Target: lipocalin-like domain-containing protein from Xanthocytophaga

Target sequence: MKKNFYLFTLFVYVTFSSFKSDTTEQYLIRKWKFDAEATKKTIEKSFEAGSDPEADKFVKGMIDYFLNRLTGSTTEYQQGGILLTTLVDDQATKTIKGSWRIDKNTNELVLIENSTKKREERVKILSISNTRLELGIDGITKKGPLSIIYIATE

Starting minibinder: MKELKKQLKELVKILFSLFRTVILRYSRKSFFKEVKPFLKKMKNEKESKRVYKIFKEVIKEEK

In silico complex, binder last:
Amino acid sequence: MKKNFYLFTLFVYVTFSSFKSDTTEQYLIRKWKFDAEATKKTIEKSFEAGSDPEADKFVKGMIDYFLNRLTGSTTEYQQGGILLTTLVDDQATKTIKGSWRIDKNTNELVLIENSTKKREERVKILSISNTRLELGIDGITKKGPLSIIYIATE
Amino acid sequence: MKELKKQLKELVKILFSLFRTVILRYSRKSFFKEVKPFLKKMKNEKESKRVYKIFKEVIKEEK
Repeated sequence: MKKNFYLFTLFVYVTFSSFKSDTTEQYLIRKWKFDAEATKKTIEKSFEAGSDPEADKFVKGMIDYFLNRLTGSTTEYQQGGILLTTLVDDQATKTIKGSWRIDKNTNELVLIENSTKKREERVKILSISNTRLELGIDGITKKGPLSIIYIATE
Repeated sequence: MKELKKQLKELVKILFSLFRTVILRYSRKSFFKEVKPFLKKMKNEKESKRVYKIFKEVIKEEK
């Protein structure tokens, strides 16, 4: 009788530990909409304005142009490591399949394309909730990670 | 002048990295196809002619 209780207690403890370590994945497993306006602000902060007003205007126009191209795109993380990225333009919706995992050693989100070369993109999860996701890309600027912001769709 | 060219190169790298993360399979070829309409839009901006010329050099070098 007491041996069985000890084995049950150990089983429950191991189960809880696994469940706690998967909390980030539980939040992540949903559909996210790219937040172009919030992301523009993070780029503008990372990209200091100089003393050249002509250049500053050009830079802002470039940021606006390119980020507006991503408006309406979504990224969905599914159980089993499936990643669906949807890009919307005037003519069509295009969905691209990939894979994802969390590298427990580095605490990075690994995004994997399903091409023959199987290229990986590694990003940090800077913050996550059931409504907001902020990813970070290291090594782009000296001022810290480039932030990419998403809002949960449901 | 060299400072501006460096600034524009950094921005191209930032935007490309953003696109690859958001879209995943986004190639350099696809990114630079989006540059064409932007260049056309900026070509007639008289107040940006100097920066436009430098940006074209940046695109040639990054392509």

All structures and binding outcomes here were predicted by computation, and none was measured.

## Round 1

Ser17Ile+Pro37Leu was predicted to be neutral, so the starting design remained the parent. In the binder's first helix, isoleucine lay against target Ile140, as serine had. In the second helix, Pro37 had only grazed target Tyr65 and Arg69, and leucine merely brushed Tyr65. Neither larger side chain found a new partner.

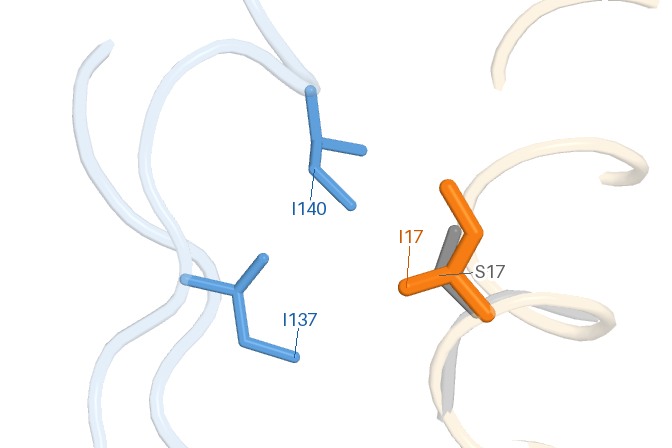
Ser17Ile beside target Ile137 and Ile140, with the old side chain in gray, the new one in orange and target residues in blue. Each close-up shows one of several predicted models, with close polar atoms joined by dashes; the text goes by what most predictions agree on, which may be fewer bonds.

## Round 2

Phe31Tyr+Val51Trp was predicted to weaken binding greatly and was dropped. Phe31, in helix 2, had rested on target Phe66, which tyrosine hardly reached. Val51, in helix 3, had fitted against target Glu54, Ala55 and Phe58, whereas tryptophan kept only Phe58. A hydroxyl at a nonpolar contact, excess bulk in a snug site, or both may have been responsible.

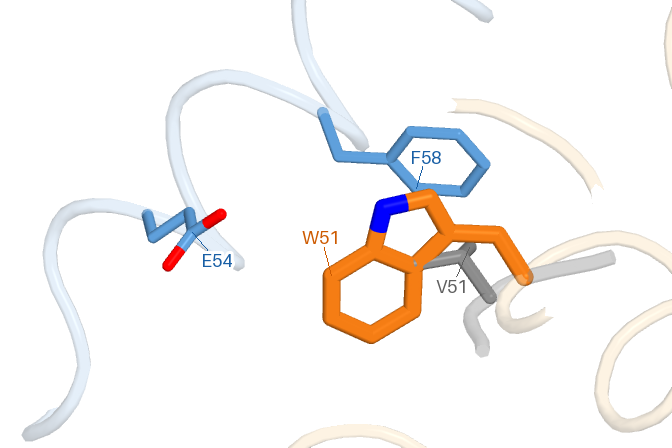
Val51Trp near target Glu54 and Phe58, with the old binder overlaid on the new pose.

## Round 3

Ile23Trp+Glu47Arg left predicted binding about the same, and the parent stayed. At the end of helix 1, tryptophan kept isoleucine's contacts with target Leu70 and Leu87, reached Arg69 and hydrogen-bonded to Ser73. In helix 3, the charge reversal removed a salt bridge to target Lys57. Gain and loss may have cancelled, or neither mattered much.

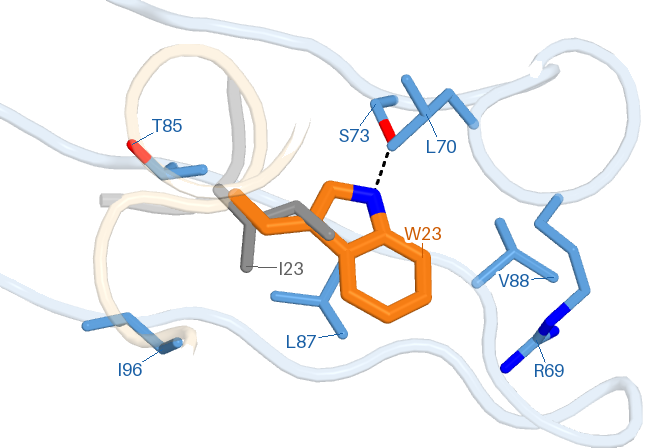
Ile23Trp among target Arg69, Leu70, Ser73 and Leu87.

## Round 4

Arg20Lys+Ile23Gln was predicted to diminish binding and was not kept. In helix 1, lysine touched target Glu121 without retaining arginine's salt bridge. Glutamine left target Leu70 and Leu87 for Leu83 and Ile96, hydrogen-bonding to Thr85 and the Ile96 backbone. These polar bonds apparently did not repay the lost salt bridge and hydrophobic contacts.

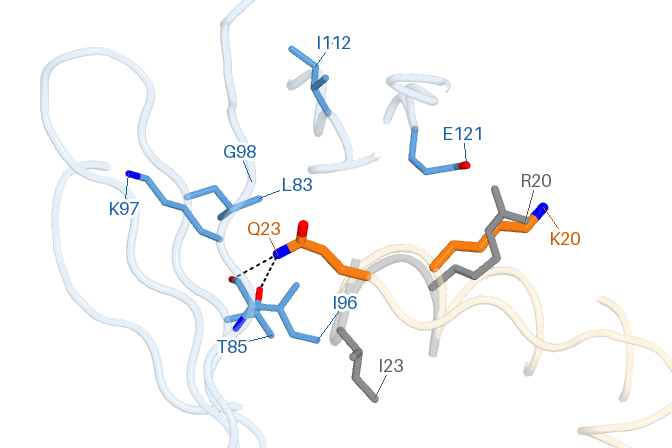
Ile23Gln and Arg20Lys with target Leu83, Thr85, Ile96 and Glu121.

## Round 5

Leu11Phe+Arg20Tyr, both in helix 1, was predicted to be deleterious. Leu11 had nestled among target Phe47, Val59, Met62 and Ile63. Phenylalanine kept these and added Ile43, which binder Ile14 lost, suggesting crowding. Tyrosine lay along target Arg119 and Glu121 but could not form the salt bridge. Either mutation could have carried the cost.

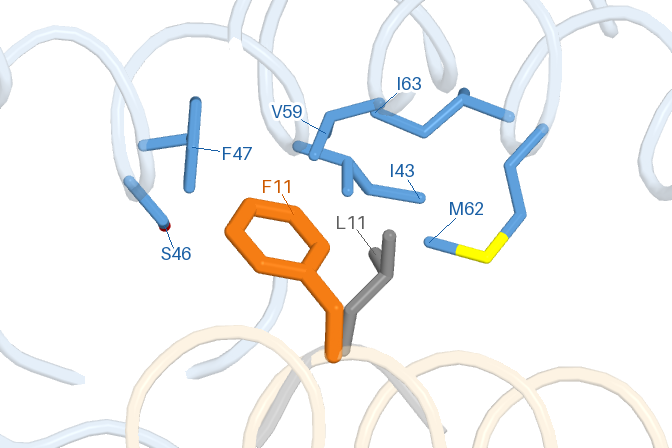
Leu11Phe among target Ile43, Phe47, Val59, Met62 and Ile63.

## Round 6

Arg20Met+Arg25Leu was predicted to be neutral and was not carried forward. Methionine stayed against target Arg119 and Glu121, giving up the Glu121 salt bridge but also removing a positive charge near Arg119. In the loop after helix 1, Leu25 replaced a salt bridge to target Glu113 and contact with Ile96 with a backbone hydrogen bond to Arg119. Neither bridge therefore seemed essential.

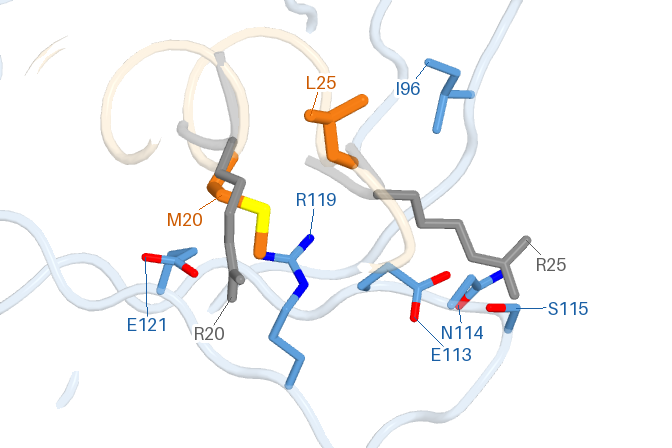
Arg25Leu and Arg20Met near target Ile96, Glu113, Arg119 and Glu121.

## Round 7

With Phe38Arg+Phe55Asp, binding was predicted to weaken sharply. Phe38, in helix 2, had spanned target Phe58, Gly61, Met62, Tyr65 and Phe66, while arginine retained only Met62 and Tyr65. Phe55, in helix 3, had covered target Phe58 and Met62, and aspartate made no lasting contact. Charged groups probably suited this oily helix face poorly. Binder Arg50 also lost its salt bridges.

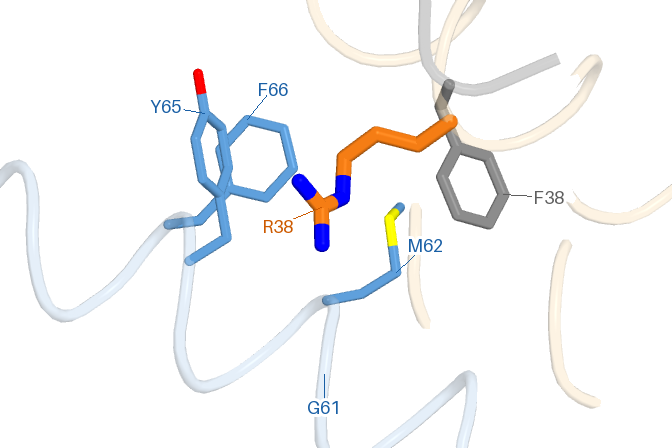
Phe38Arg against target Gly61, Met62, Tyr65 and Phe66, with the old binder overlaid on the new pose.

## Round 8

Glu10Lys+Arg20Pro was predicted to be strongly deleterious. Position 10 traded contact with target Phe47 for a hydrogen bond to the Glu48 backbone, and binder Gln7 and Leu11 also left Phe47. Proline lost the salt bridge to target Glu121 and only skimmed Leu111. Since methionine had been tolerated without that bridge, distortion of helix 1 by proline, which lacks a backbone NH, was a more plausible contributor.

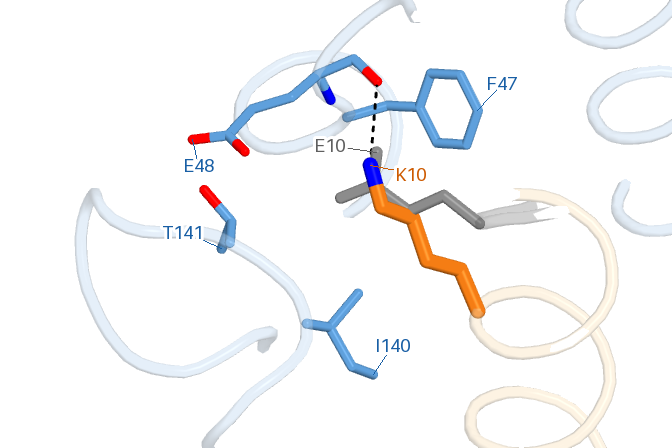
Glu10Lys near target Phe47 and Glu48.

## Round 9

Tyr26Asp+Arg50Tyr was predicted to weaken binding. In the binder's loop, Tyr26 had scarcely met target Arg119, whereas aspartate formed a salt bridge with it and a backbone hydrogen bond to Glu113. In helix 3, however, tyrosine offered no stable replacement for Arg50's salt bridges to target Asp52 and Glu54. Leaving that acidic patch unpaired may have outweighed the gain.

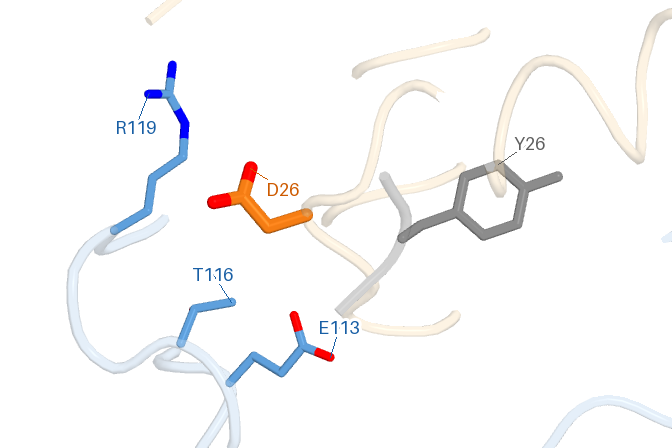
Tyr26Asp with target Glu113, Thr116 and Arg119.

## Round 10

Glu34Leu+Ser48Tyr was predicted to boost binding, and this design became the parent. In helix 2, Glu34 had formed a salt bridge with target Arg69. Leucine instead leaned on Phe66 and Arg69, with a backbone hydrogen bond to Tyr65. In helix 3, Ser48 had grazed target Glu54 and Phe58, and tyrosine held no consistent contact in this model. Added nonpolar cover for Phe66 was a likely explanation, although neither mutation was tested alone.

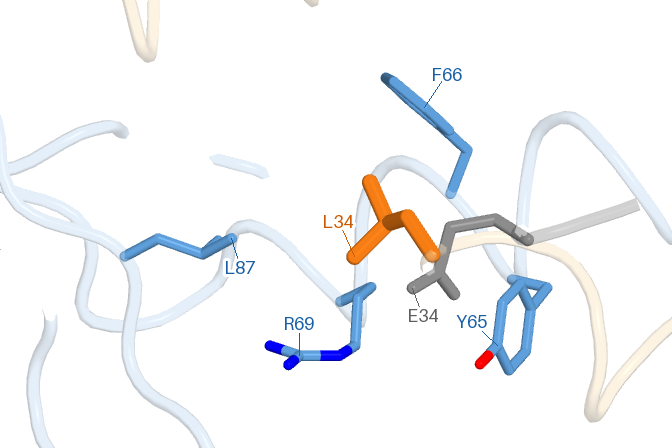
Glu34Leu beside target Tyr65, Phe66 and Arg69.

## Round 11

Against the new parent, Glu10Asn+Leu24Phe was predicted to diminish binding. Asparagine preserved the helix 1 contact with target Phe47. In the loop, Leu24 had sat among target Leu83, Ile96, Ile112 and Glu113, and phenylalanine exchanged Ile96 for Thr85 and Leu111. The contacts gave no clear reason for the decline.

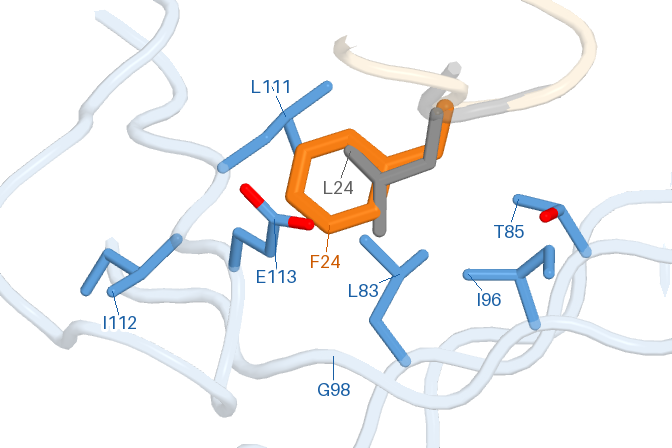
Leu24Phe among target Leu83, Thr85, Ile96, Leu111 and Ile112.

## Round 12

Ser17Leu+Thr21Asp, both in helix 1, was predicted to weaken binding severely. Leucine settled on target Ile140, much like the isoleucine tolerated in round 1. Thr21 had touched target Ile148, but aspartate lay against the similarly charged Glu121. The binder shifted, and its Arg20 lost the salt bridge to Glu121. Repulsion and the cost of burying a carboxylate were the likeliest causes.

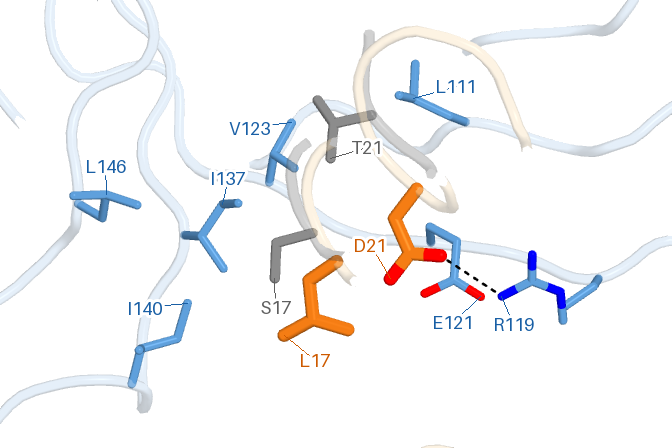
Thr21Asp and Ser17Leu near target Glu121, Ile137, Ile140 and Leu146.

## Round 13

Glu3Gln+Ile23Gln was predicted to be deleterious. Early in helix 1, Glu3 had hydrogen-bonded to target Ser51, and glutamine extended this reach to Gly50, Asp52, Ala55 and Asp56. Gln23 stayed against target Leu70 and Leu87, swapping a backbone hydrogen bond to Thr85 for a bond to Ser73. As in round 4, an amide may have been a poor substitute beside these leucines, though binder Arg50 also lost its bridge to target Asp52.

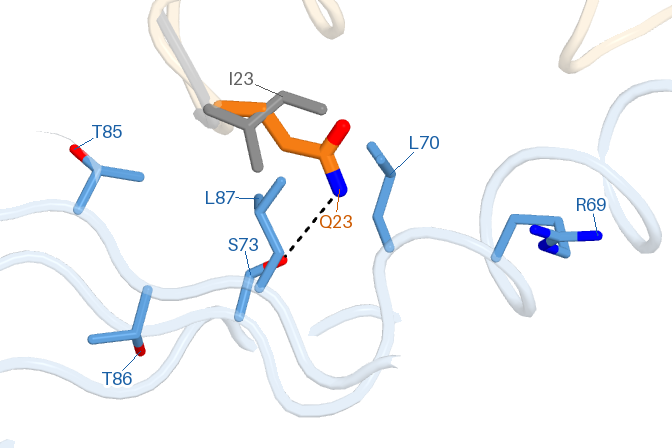
Ile23Gln with target Leu70, Ser73, Thr85 and Leu87.

## Round 14

Gln7Thr+Leu34Tyr was predicted to diminish binding greatly. In helix 1, the shorter threonine kept target Phe47 but lost Val59 and a hydrogen bond to Asp56. In helix 2, tyrosine retained the links to target Tyr65 and Arg69 but came away from Phe66. Each mutation gave up a hydrophobic contact, so both may have contributed.

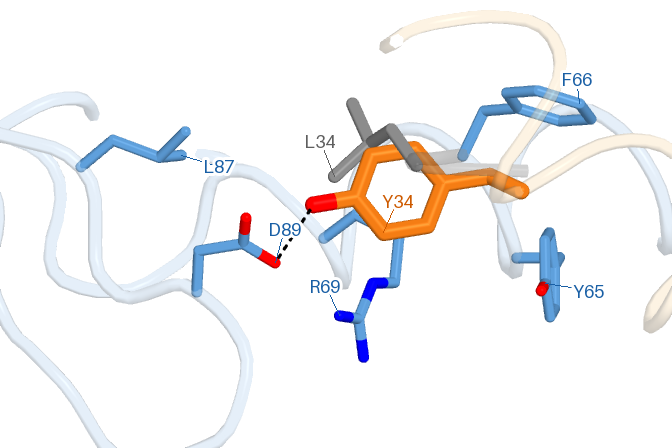
Leu34Tyr beside target Tyr65, Phe66 and Arg69.

## Round 15

Predicted binding was essentially unchanged by Leu11Ala+Thr21Ile, and the parent was retained. Alanine touched target Phe47 and Val59 but could not reach Met62 and Ile63 as leucine had. Further along helix 1, isoleucine kept threonine's contact with target Ile148 and added Glu121, Val123 and Ile137. Fuller occupation of this largely nonpolar site may have offset the truncation.

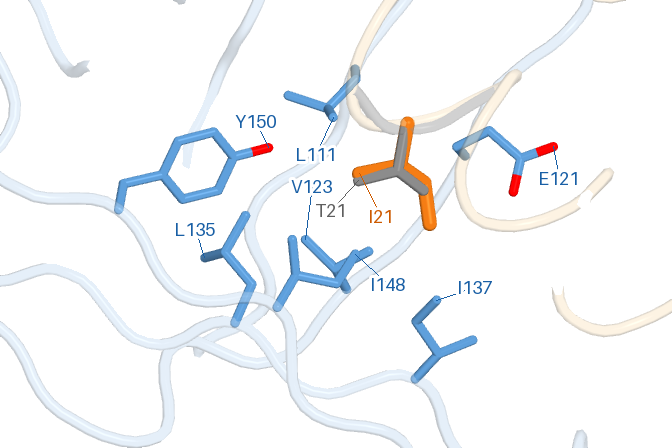
Thr21Ile among target Glu121, Val123, Ile137 and Ile148.

## Round 16

Phe38Met+Phe55Met was predicted to be highly deleterious. Met38 held on to target Gly61, Met62 and Tyr65, while Met55 only brushed Met62. Both positions lost target Phe58. Together with round 7, this suggested that hydrophobicity alone was insufficient, and that a broad, rigid ring mattered at one or both sites.

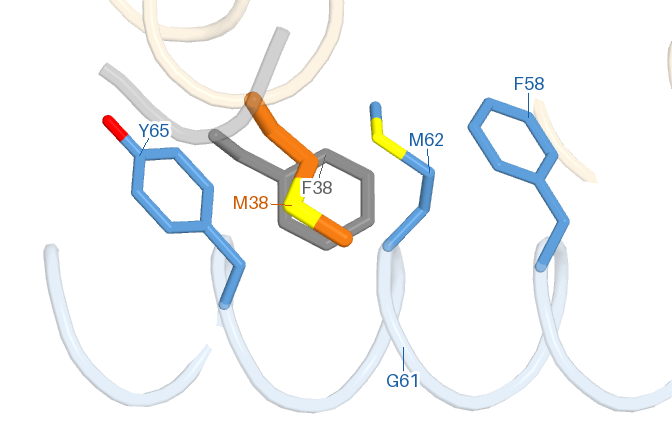
Phe38Met against target Phe58, Gly61, Met62 and Tyr65.

## Round 17

Val12Leu+Ile14Val was predicted to strengthen binding and was carried forward as the parent. Position 12, in helix 1, had no persistent target contact before or after. Val14 kept target Ile43, Phe47 and Leu146 and exchanged Thr141 for Ile140. Binder Leu18 gained target Ile43, binder Leu24 gained target Leu111, and binder Tyr26 hydrogen-bonded to the target's Arg119 backbone. The helix may have seated better, but the credit could not be assigned to either mutation.

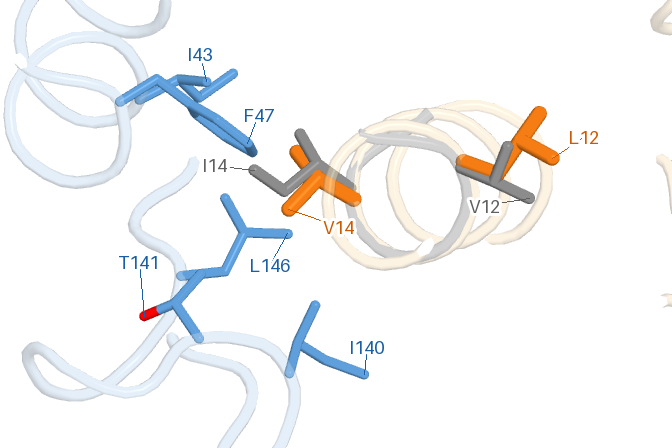
Ile14Val and Val12Leu with target Ile43, Phe47, Ile140, Thr141 and Leu146.

## Round 18

Lys13Phe+Lys49Pro was predicted to be neutral and was not adopted. In helix 1, phenylalanine rested on target Ile140, which lysine had only skimmed. In helix 3, Lys49 had lacked a regular partner, and proline just grazed target Glu54. Both positions seemed too peripheral to matter much.

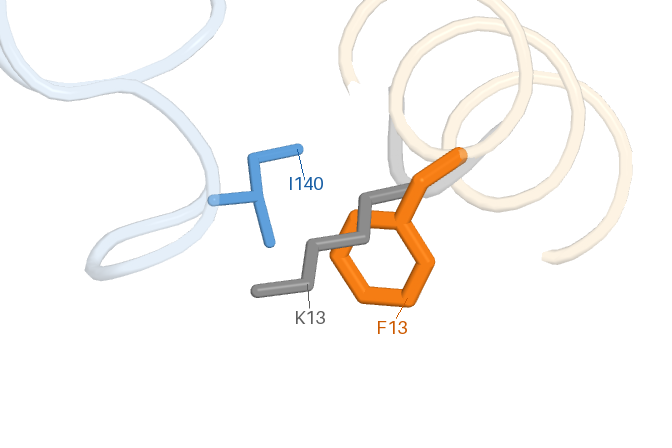
Lys13Phe beside target Ile140.

## Round 19

Leu8Phe+Leu24Phe was predicted to weaken binding. In helix 1, Phe8 kept target Phe58 and added Val59. In the loop, Phe24 added target Ile96, Lys97 and Gly98 to leucine's contacts. Meanwhile, binder Gln7 lost target Val59, and binder Leu18 lost target Ile43 and Phe66. The larger rings may have gained local contact at the expense of the fit along helix 1.

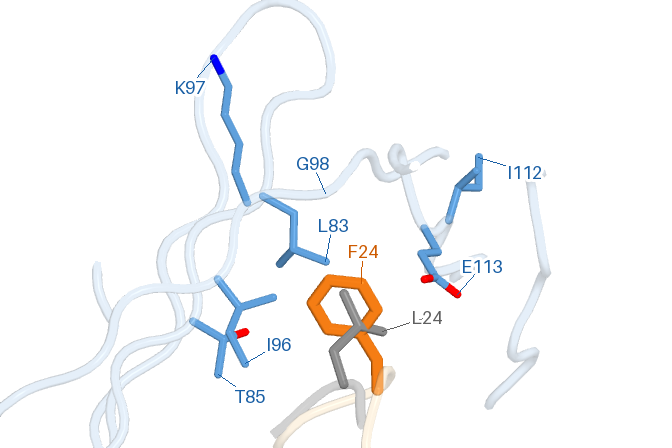
Leu24Phe among target Leu83, Ile96, Lys97, Gly98 and Ile112.

## Final design

The best design came from round 17 and carried Val12Leu+Ile14Val+Glu34Leu+Ser48Tyr. It was predicted to bind better than the start, with a confidently modelled interface in which binder Tyr48 now lay against target Lys57 and Phe58.

Final sequence: MKELKKQLKELLKVLFSLFRTVILRYSRKSFFKLVKPFLKKMKNEKEYKRVYKIFKEVIKEEK

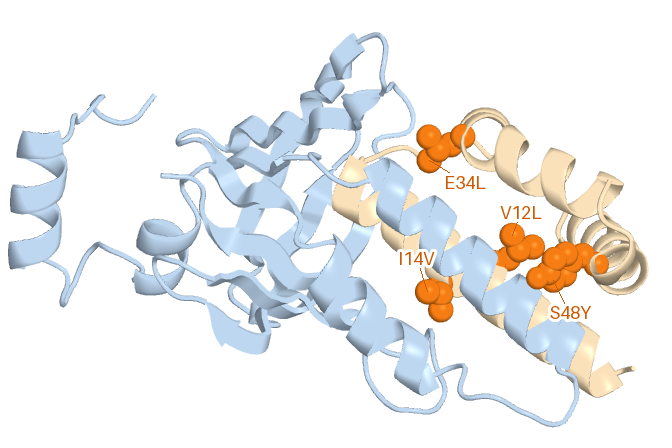
The final complex, with the target in pale blue, the binder in pale orange and the mutated side chains as orange spheres.

## What the target wants

The predictions favored well-fitted hydrophobic cover of the target helix bearing Phe58, Met62, Tyr65 and Phe66. The binder supplied this through phenylalanines at 31, 38 and 55, leucine at 34 and a compact valine at 51. Along helix 1 and its loop, binder Leu11, Val14, Leu18, Val22, Ile23 and Leu24 followed a nonpolar surface running from target Phe47 to Leu111. Position 21 accepted threonine or isoleucine, and position 23 isoleucine or tryptophan. Among the charges, binder Arg50 opposite target Asp52 and Glu54 appeared worth keeping, while the salt bridges from positions 20, 25, 34 and 47 looked replaceable.

Because mutations came in pairs, these individual preferences remained inferences. The predictions disfavored designs with charged residues or methionines at 38 and 55, aspartate at 21, proline at 20, glutamine at 23, phenylalanine at 24, tryptophan at 51, or tyrosine at 31 or 34. Overall, they favored nonpolar side chains sized to their sites over extra bulk or additional hydrogen bonds.